Biochemist: The target is an ACR family protein from Candidatus Tenderia electrophaga, possibly just one domain: MCFSACLFLLTDAFAADALISLKDRIFEVDLAVSAAERKRGLMQRSSLAPDQGMLFVYPEPQIVSFWMKQTLIPLDILYFDAEGRLIHMFEHVQPCRITPCKTYTNKQPAQYVLELPAGSAESLSLTLGNSFEIMKP

The starting design is an 89-residue minibinder: QDEEDVEFSSAEEAIDFFYELQRRYPEAWENAPSRQFDLDVTLSTDEAISRFEAAAREFFEARRAGDRERQAELADSLAKLAMTLEVLQ

Here is the predicted structure of the unmutated complex.
């Protein structure tokens, strides 16, 4: 039996993805936890399936800003507090094709930001105070 | 008139200048590495303006030197500070 890199790679690679629930939908999300992962975000991604997204995780609630530089697909940007409650959102945020790029900043500290395909918030009928949960494996 | 006149009396002036820099030097911002910024809102407006002015002067120095990597780093710094000023208003 191989306790080596093969077994390690299978368990770690598949456990790296996270599932979240928001209202009655489940999304497969990439996690952006390190500063480098968060700075890159979804840059250069050419497509995003309707049930896919990116969850940005901050070590503490903080004021963060995004822009759509080198982001090729339109997004909904959803800001959540430490309890996972929706506190702010920008819907149908368009790629920035020509500078200057607009900035998207929440006014309240967020501990999570969720980026989904544009239109997801509308299809979920999201309102402020709705919660997401990270689903345990 | 040019790089030596990088002094701003208000956050609005600095923010307007940031947007003008993006129009004037689009390639500098295309190479900037960040899409997301953690903002330091503990700064006062005056402190944020002062740091923006310093970063802008260094940005022009890097342009004169042809230092593309430094320009990209400073474009990120300028963006972060402009975004901070927007929040502090």
């Amino acid at each position: 039996m191989c306790f080596s890199a093969c077994l390690f790679l299978l368990t770690d690679a598949f456990a790296a993805d996270a599932l979240i629930s928001l209202k009655d939908r489940i999304f497969e999300v990439d996690l952006a936890v390190s500063a480098a992962e968060r700075k890159r975000g979804l840059m250069q991604r050419s497509s995003l399936a309707p049930d896919q997204g990116m969850l940005f995780v901050y070590p503490e609630p903080q004021i963060v800003s995004f822009w759509m530089k080198q982001t090729l697909i339109p997004l909904d940007i959803l800001y959540f507090d430490a309890e996972g409650r929706l506190i702010h959102m920008f819907e149908h945020v368009q790629p920035c094709r020509i500078t200057p790029c607009k900035t998207y900043t929440n006014k309240q500290p967020a501990q999570y930001v969720l980026e989904l395909p544009a239109g997801s918030a509308e299809s979920l009928s999201l309102t402020l105070g709705n919660s997401f949960e990270i689903m345990k494996p | 008139q040019d790089e030596e006149d990088v002094e701003f009396s208000s956050a609005e002036e600095a923010i307007d200048f940031f947007y003008e820099l993006q129009r004037r030097y689009p390639e500098a911002w295309e190479n900037a590495p960040s899409r997301q910024f953690d903002l330091d809102v503990t700064l006062s407006t005056d402190e944020a303006i002062s740091r923006f002015e310093a970063a802008a002067r260094e940005f022009f120095e890097a342009r004169r030197a042809g230092d593309r990597e430094r320009q990209a780093e400073l474009a990120d710094s300028l963006a972060k500070l402009a975004m901070t000023l927007e929040v502090l208003q």

Where do they meet?

Structural biologist: The binder's short strand pairs with the target's backbone from I63 to W67, while its helices face target W67 and the loop around P100. All structures and changes in binding here are computed, not measured. Each mutant is compared with the baseline, the best design so far.

Biochemist: Take R35E. The binder's loop arginine touches target M43 and W67, hydrogen-bonds to T71 and the W67 backbone, and forms a salt bridge with E115. What happens?

Structural biologist: Predicted affinity is lower. Glutamate keeps the backbone bonds to target K39 and W67, but loses T71 and puts a negative charge near E115. Trading attraction for repulsion probably contributes.

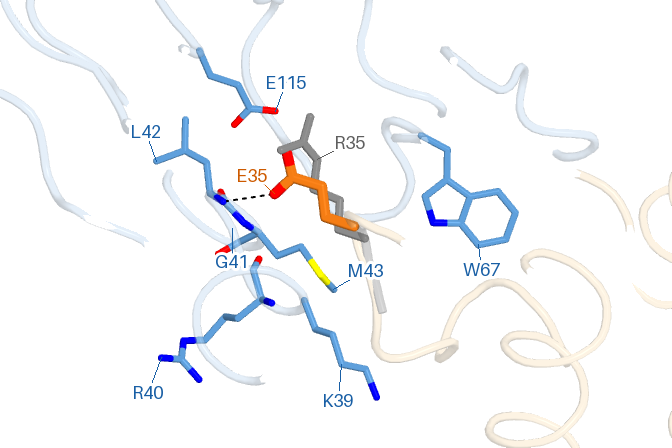
R35E near target M43, W67 and E115, with the old side chain gray, the new one orange and target residues blue. Here and below, any dashes link polar atoms that lie close in one sampled model; the text follows the consensus of the predictions, so the two can differ.

Biochemist: What about A79N, in the binder's fourth helix, where alanine rests against target W67?

Structural biologist: The mutant has lower predicted affinity. Asparagine still touches W67, but binder F18 and M83 no longer do. A larger, polar group may disturb the nonpolar pocket around that ring.

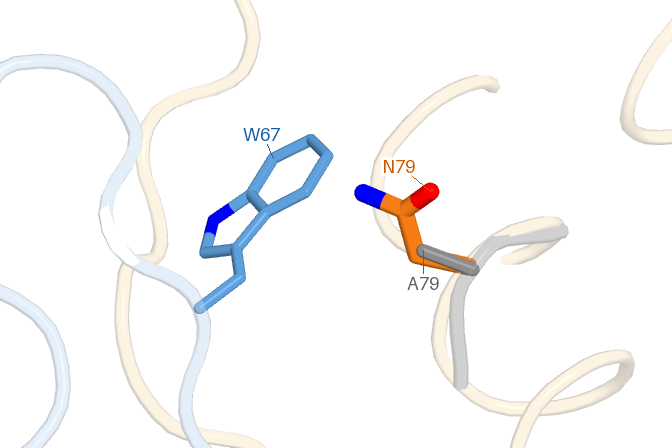
A79N beside target W67.

Biochemist: On the binder's strand, D38 makes a salt bridge with the target's R38 and touches Q62. How does D38Y fare?

Structural biologist: It lowers predicted affinity. Tyrosine only grazes target Q62 and I63, and neighboring binder Q36 shifts its contacts. The likely cost is the salt bridge, which a neutral ring cannot make.

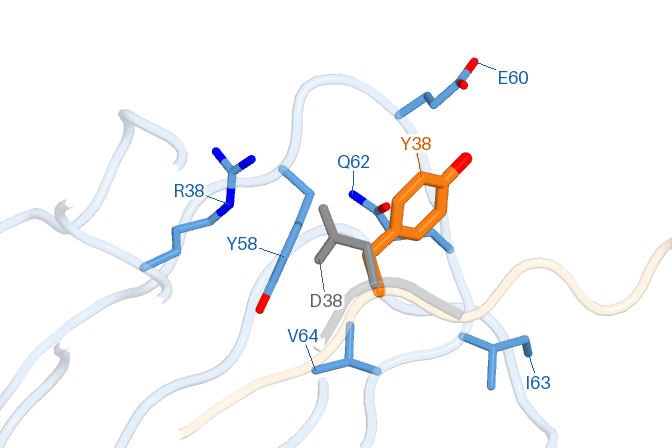
D38Y with target R38, Q62 and I63.

Biochemist: Binder F37 pairs its backbone with target S65 and lays its ring against W67. And F37S?

Structural biologist: Predicted affinity is far lower. The backbone pairing survives, but serine does not reach W67. That suggests the strand depends heavily on this side chain's nonpolar packing as well as its hydrogen bonds.

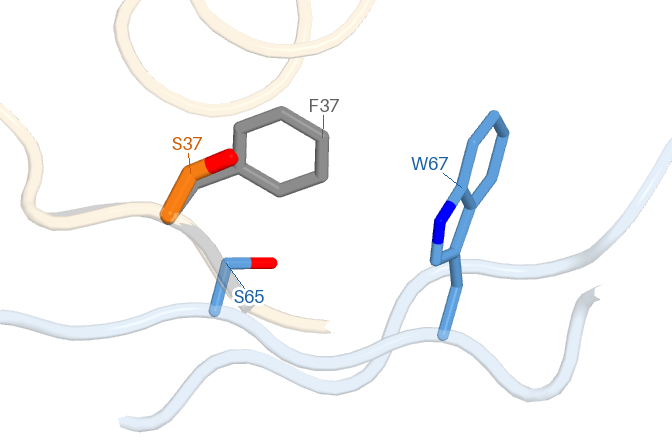
F37S with target S65 and W67.

Biochemist: Just past the strand, binder L39 touches target I63 and S65 and forms a backbone hydrogen bond with I63. What does L39P do?

Structural biologist: It comes out lower in predicted affinity. Proline touches target I63, V64 and S65, but the backbone bond is gone. Proline has no amide hydrogen to donate, so it probably cuts the pairing short.

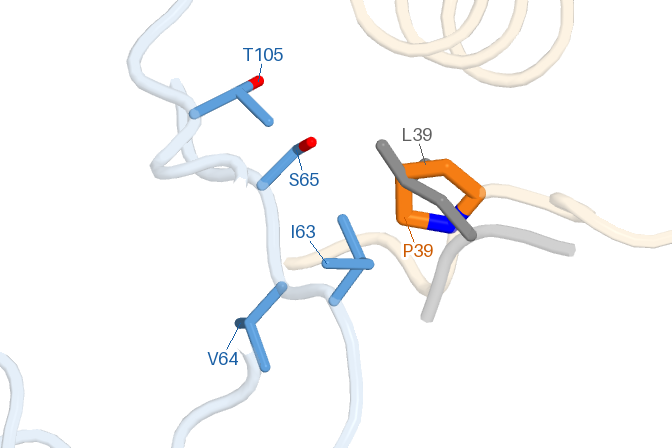
L39P alongside target I63, V64 and S65.

Biochemist: Suppose binder R35, the partner of target T71 and E115, is changed by R35L instead.

Structural biologist: Predicted affinity is lower here too. Leucine keeps the backbone pairing and touches target R40, M43 and K69, but has no bond to T71 or E115. Since a neutral replacement also suffers, repulsion is unlikely to be the whole story: arginine's own polar bonds seem to matter.

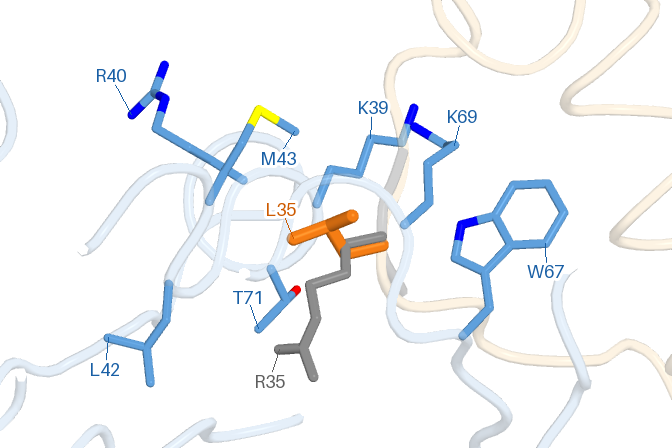
R35L among target R40, M43, K69 and T71.

Biochemist: In the binder's first helix, R23 only brushes target P100. Does R23K matter?

Structural biologist: Predicted affinity is essentially unchanged, so the starting design remains the baseline. Lysine rests against P100, but that contact between a flexible chain and proline apparently adds little.

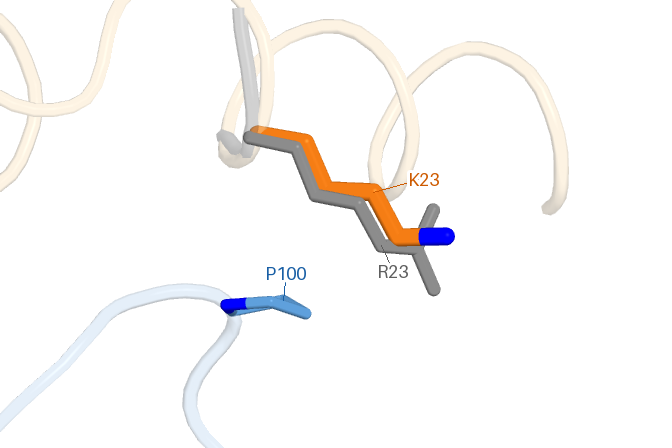
R23K next to target P100.

Biochemist: How about D38E, where the binder's aspartate pairs with target R38 and touches Q62?

Structural biologist: Predicted affinity is higher, and this mutant becomes the baseline. Glutamate keeps both contacts and also reaches target Y58, to which binder Q36 now hydrogen-bonds. Unlike tyrosine it preserves the charge, and its extra methylene may give a better reach.

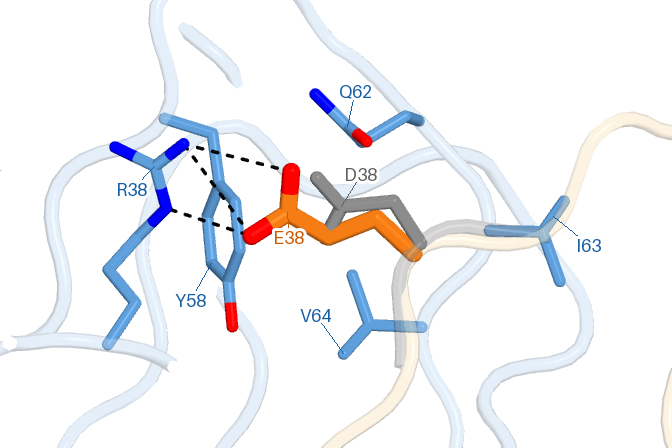
D38E with target R38, Y58 and Q62.

Biochemist: In this baseline, binder R23 lies against target P100. What follows from R23A?

Structural biologist: No real change in predicted affinity. Alanine makes no lasting contact with the target. Together with the lysine result, that suggests this side chain contributes little.

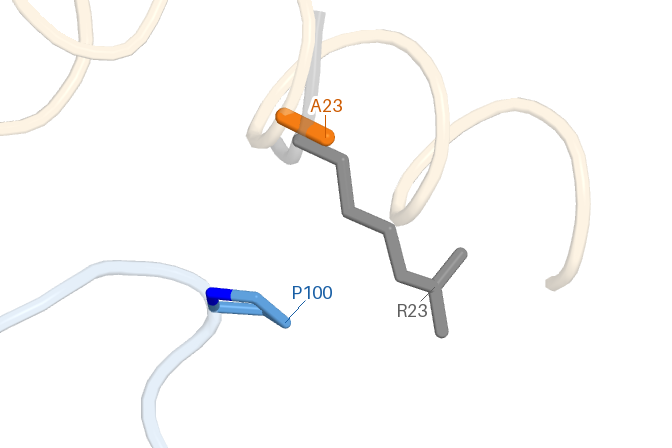
R23A near target P100.

Biochemist: And F37W, at the binder phenylalanine that meets target W67 and pairs with S65?

Structural biologist: The replacement gives lower predicted affinity. Tryptophan touches both target residues and keeps the pairing, but binder A79 and M83 lose contact with W67. The larger ring may crowd out its neighbors, so added bulk is not necessarily added packing.

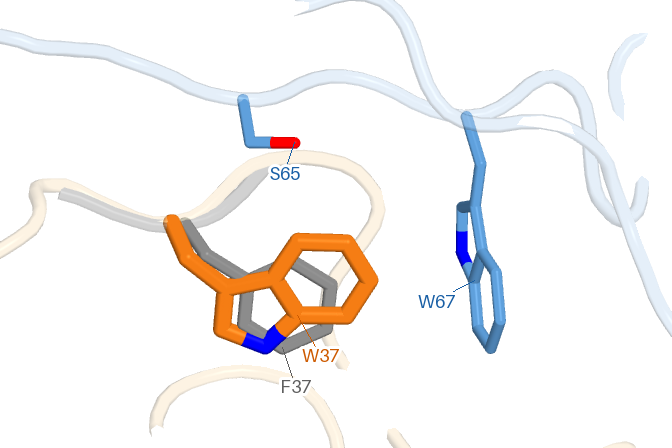
F37W against target S65 and W67.

Biochemist: Binder Y19, in the first helix, leans on target P100. What is the effect of Y19F?

Structural biologist: Predicted affinity stays about level, and tyrosine is kept. Phenylalanine meets P100 as well, so the ring appears sufficient, with the hydroxyl adding little in this baseline.

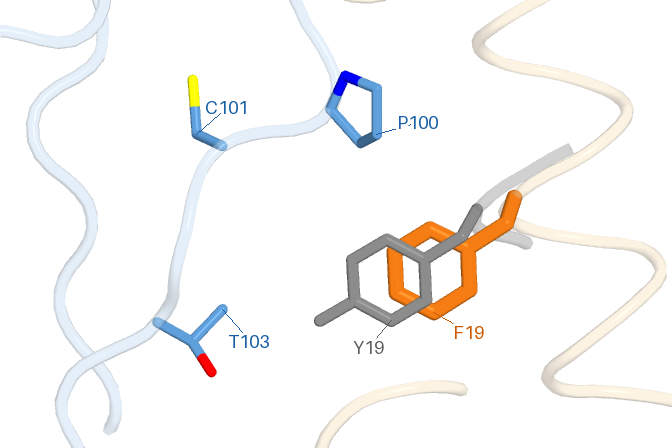
Y19F with target P100, C101 and T103.

Biochemist: In the binder's second helix, W29 contacts target W67. Where does W29F leave us?

Structural biologist: With higher predicted affinity and a new baseline, which also carries E38. Phenylalanine itself only skims target W67 and K69, but binder F18 and R35 regain contacts with W67 that lapsed with D38E, and Q36 gains a backbone bond to target K39. Perhaps a smaller nonpolar ring lets the surrounding residues settle.

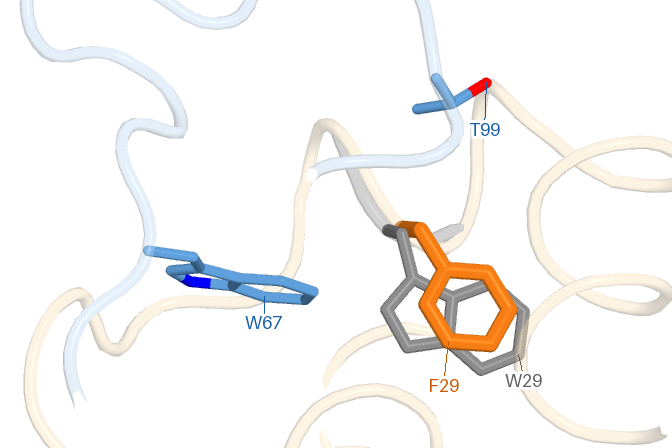
W29F near target W67 and T99.

Biochemist: What about F37I, at the binder ring lying against target W67?

Structural biologist: Predicted affinity is lower. Isoleucine preserves the backbone pairing with target S65 but misses W67, and binder R35 loses its packing there too. With serine, tryptophan and isoleucine all falling short, the position seems to need phenylalanine's particular size and flat shape.

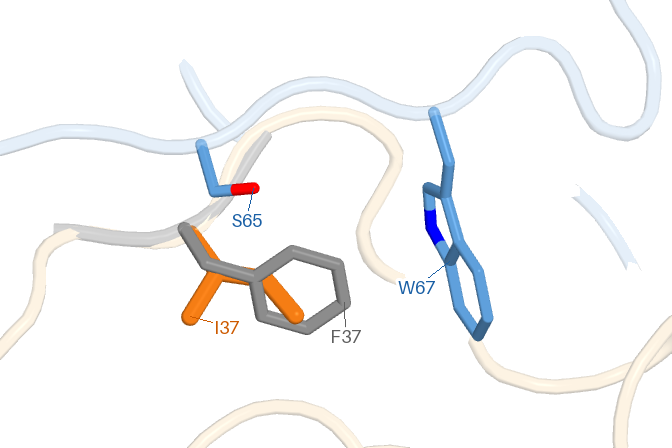
F37I with target S65 and W67.

Biochemist: Binder E30, in the second helix, hydrogen-bonds through its backbone to target Q70. How does E30D compare?

Structural biologist: Its predicted affinity is about the same, so glutamate stays. Aspartate retains that bond and adds a salt bridge with target K69. Such a pair may gain little if water competes for both charges.

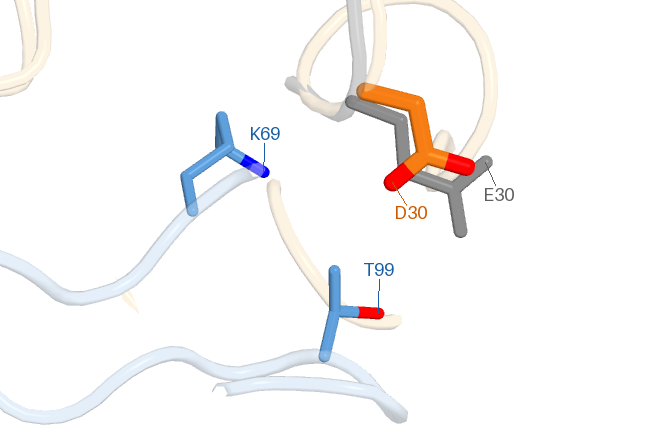
E30D near target K69 and T99.

Biochemist: On the strand, binder Q36 touches target R38, F56, Y58 and F66, hydrogen-bonds to Y58, and pairs its backbone with K39. What does Q36M bring?

Structural biologist: Higher predicted affinity, so M36 joins F29 and E38 in the baseline. Methionine gives up Y58 but keeps the rest, and a flexible nonpolar chain plausibly suits the two phenylalanines better than an amide does. Elsewhere, binder F18 and Y19 gain contacts with target T103, and A32 with W67, which may contribute.

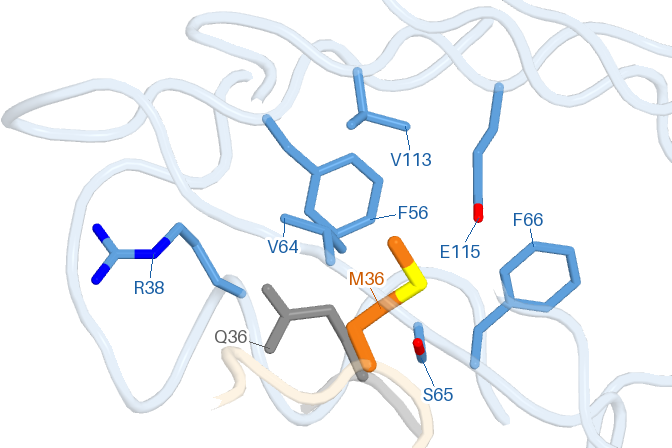
Q36M among target R38, F56, V64 and F66.

Biochemist: That methionine sits against target R38, F56 and F66. And M36W?

Structural biologist: Predicted affinity hardly moves, and methionine stays. Tryptophan keeps F56 and F66, extends to target residues including I77, Y79 and V113, and hydrogen-bonds to E115. Meanwhile binder A32, S34 and F37 give up some packing, which may offset the gain. The pocket evidently has room, but filling it further brings no predicted benefit.

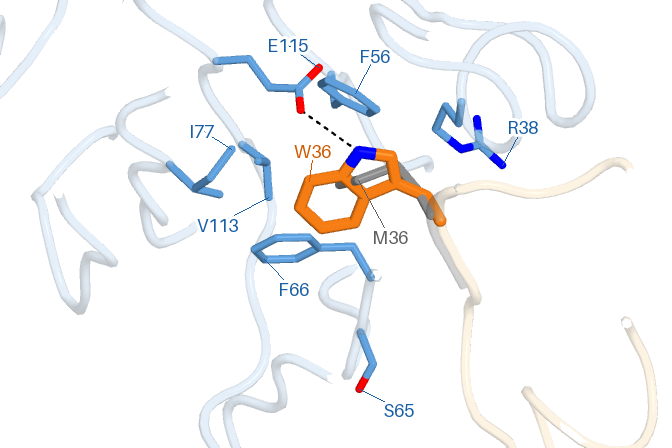
M36W among target F56, F66, I77, V113 and E115.

Biochemist: Binder F29 now rests against target W67. What happens with F29E?

Structural biologist: This mutant is lower in predicted affinity. Glutamate forms a salt bridge and a backbone hydrogen bond with target K69 but leaves W67, and binder A32 loses its contacts with both. A charge pair seems a poor substitute for a compact nonpolar ring beside W67.

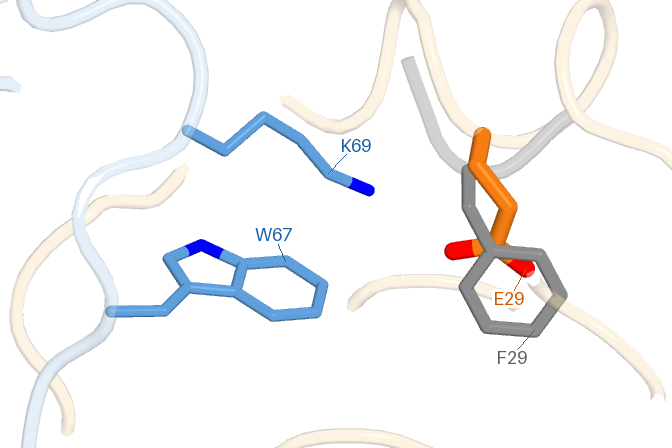
F29E with target W67 and K69.

Biochemist: Which design is best overall?

Structural biologist: The one carrying W29F, Q36M and D38E. Its predicted affinity is far higher than the starting design's, and its interface is modelled with confidence. Its sequence is: QDEEDVEFSSAEEAIDFFYELQRRYPEAFENAPSRMFELDVTLSTDEAISRFEAAAREFFEARRAGDRERQAELADSLAKLAMTLEVLQ

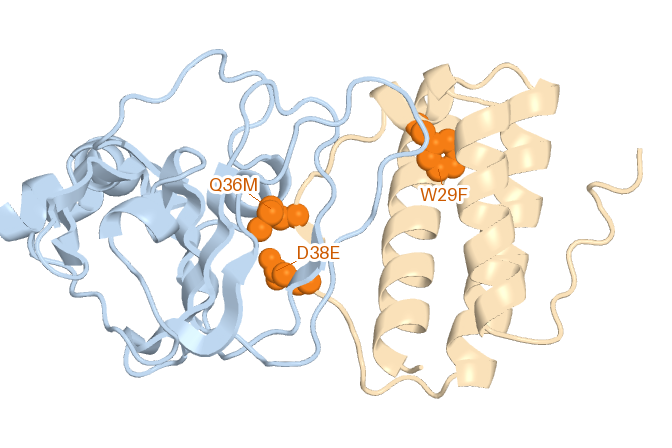
The whole final complex, with the target pale blue, the binder pale orange and side chains that differ from the start as orange spheres.

Biochemist: So what does this target want from a binder?

Structural biologist: The predictions favor a binder whose residues 35 to 39 pair with the target's backbone while nonpolar side chains enclose target W67. Around that tryptophan, they prefer phenylalanine at binder positions 37 and 29 and a small alanine at 79. Binder F18 and M83 also line it, though neither was varied.

At binder position 35 they favor arginine, reaching target T71 and E115. At 36 they favor a hydrophobic side chain against target F56 and F66, with methionine doing as well as tryptophan. At 38 they favor an acid facing target R38, preferably glutamate. Binder position 23 is tolerant, and conservative replacements at 19 and 30 make little difference.

They argue against proline at binder position 39, removing the charge at 35 or 38, and polar groups or oversized rings around target W67. Extra contacts and new salt bridges do not by themselves raise predicted affinity.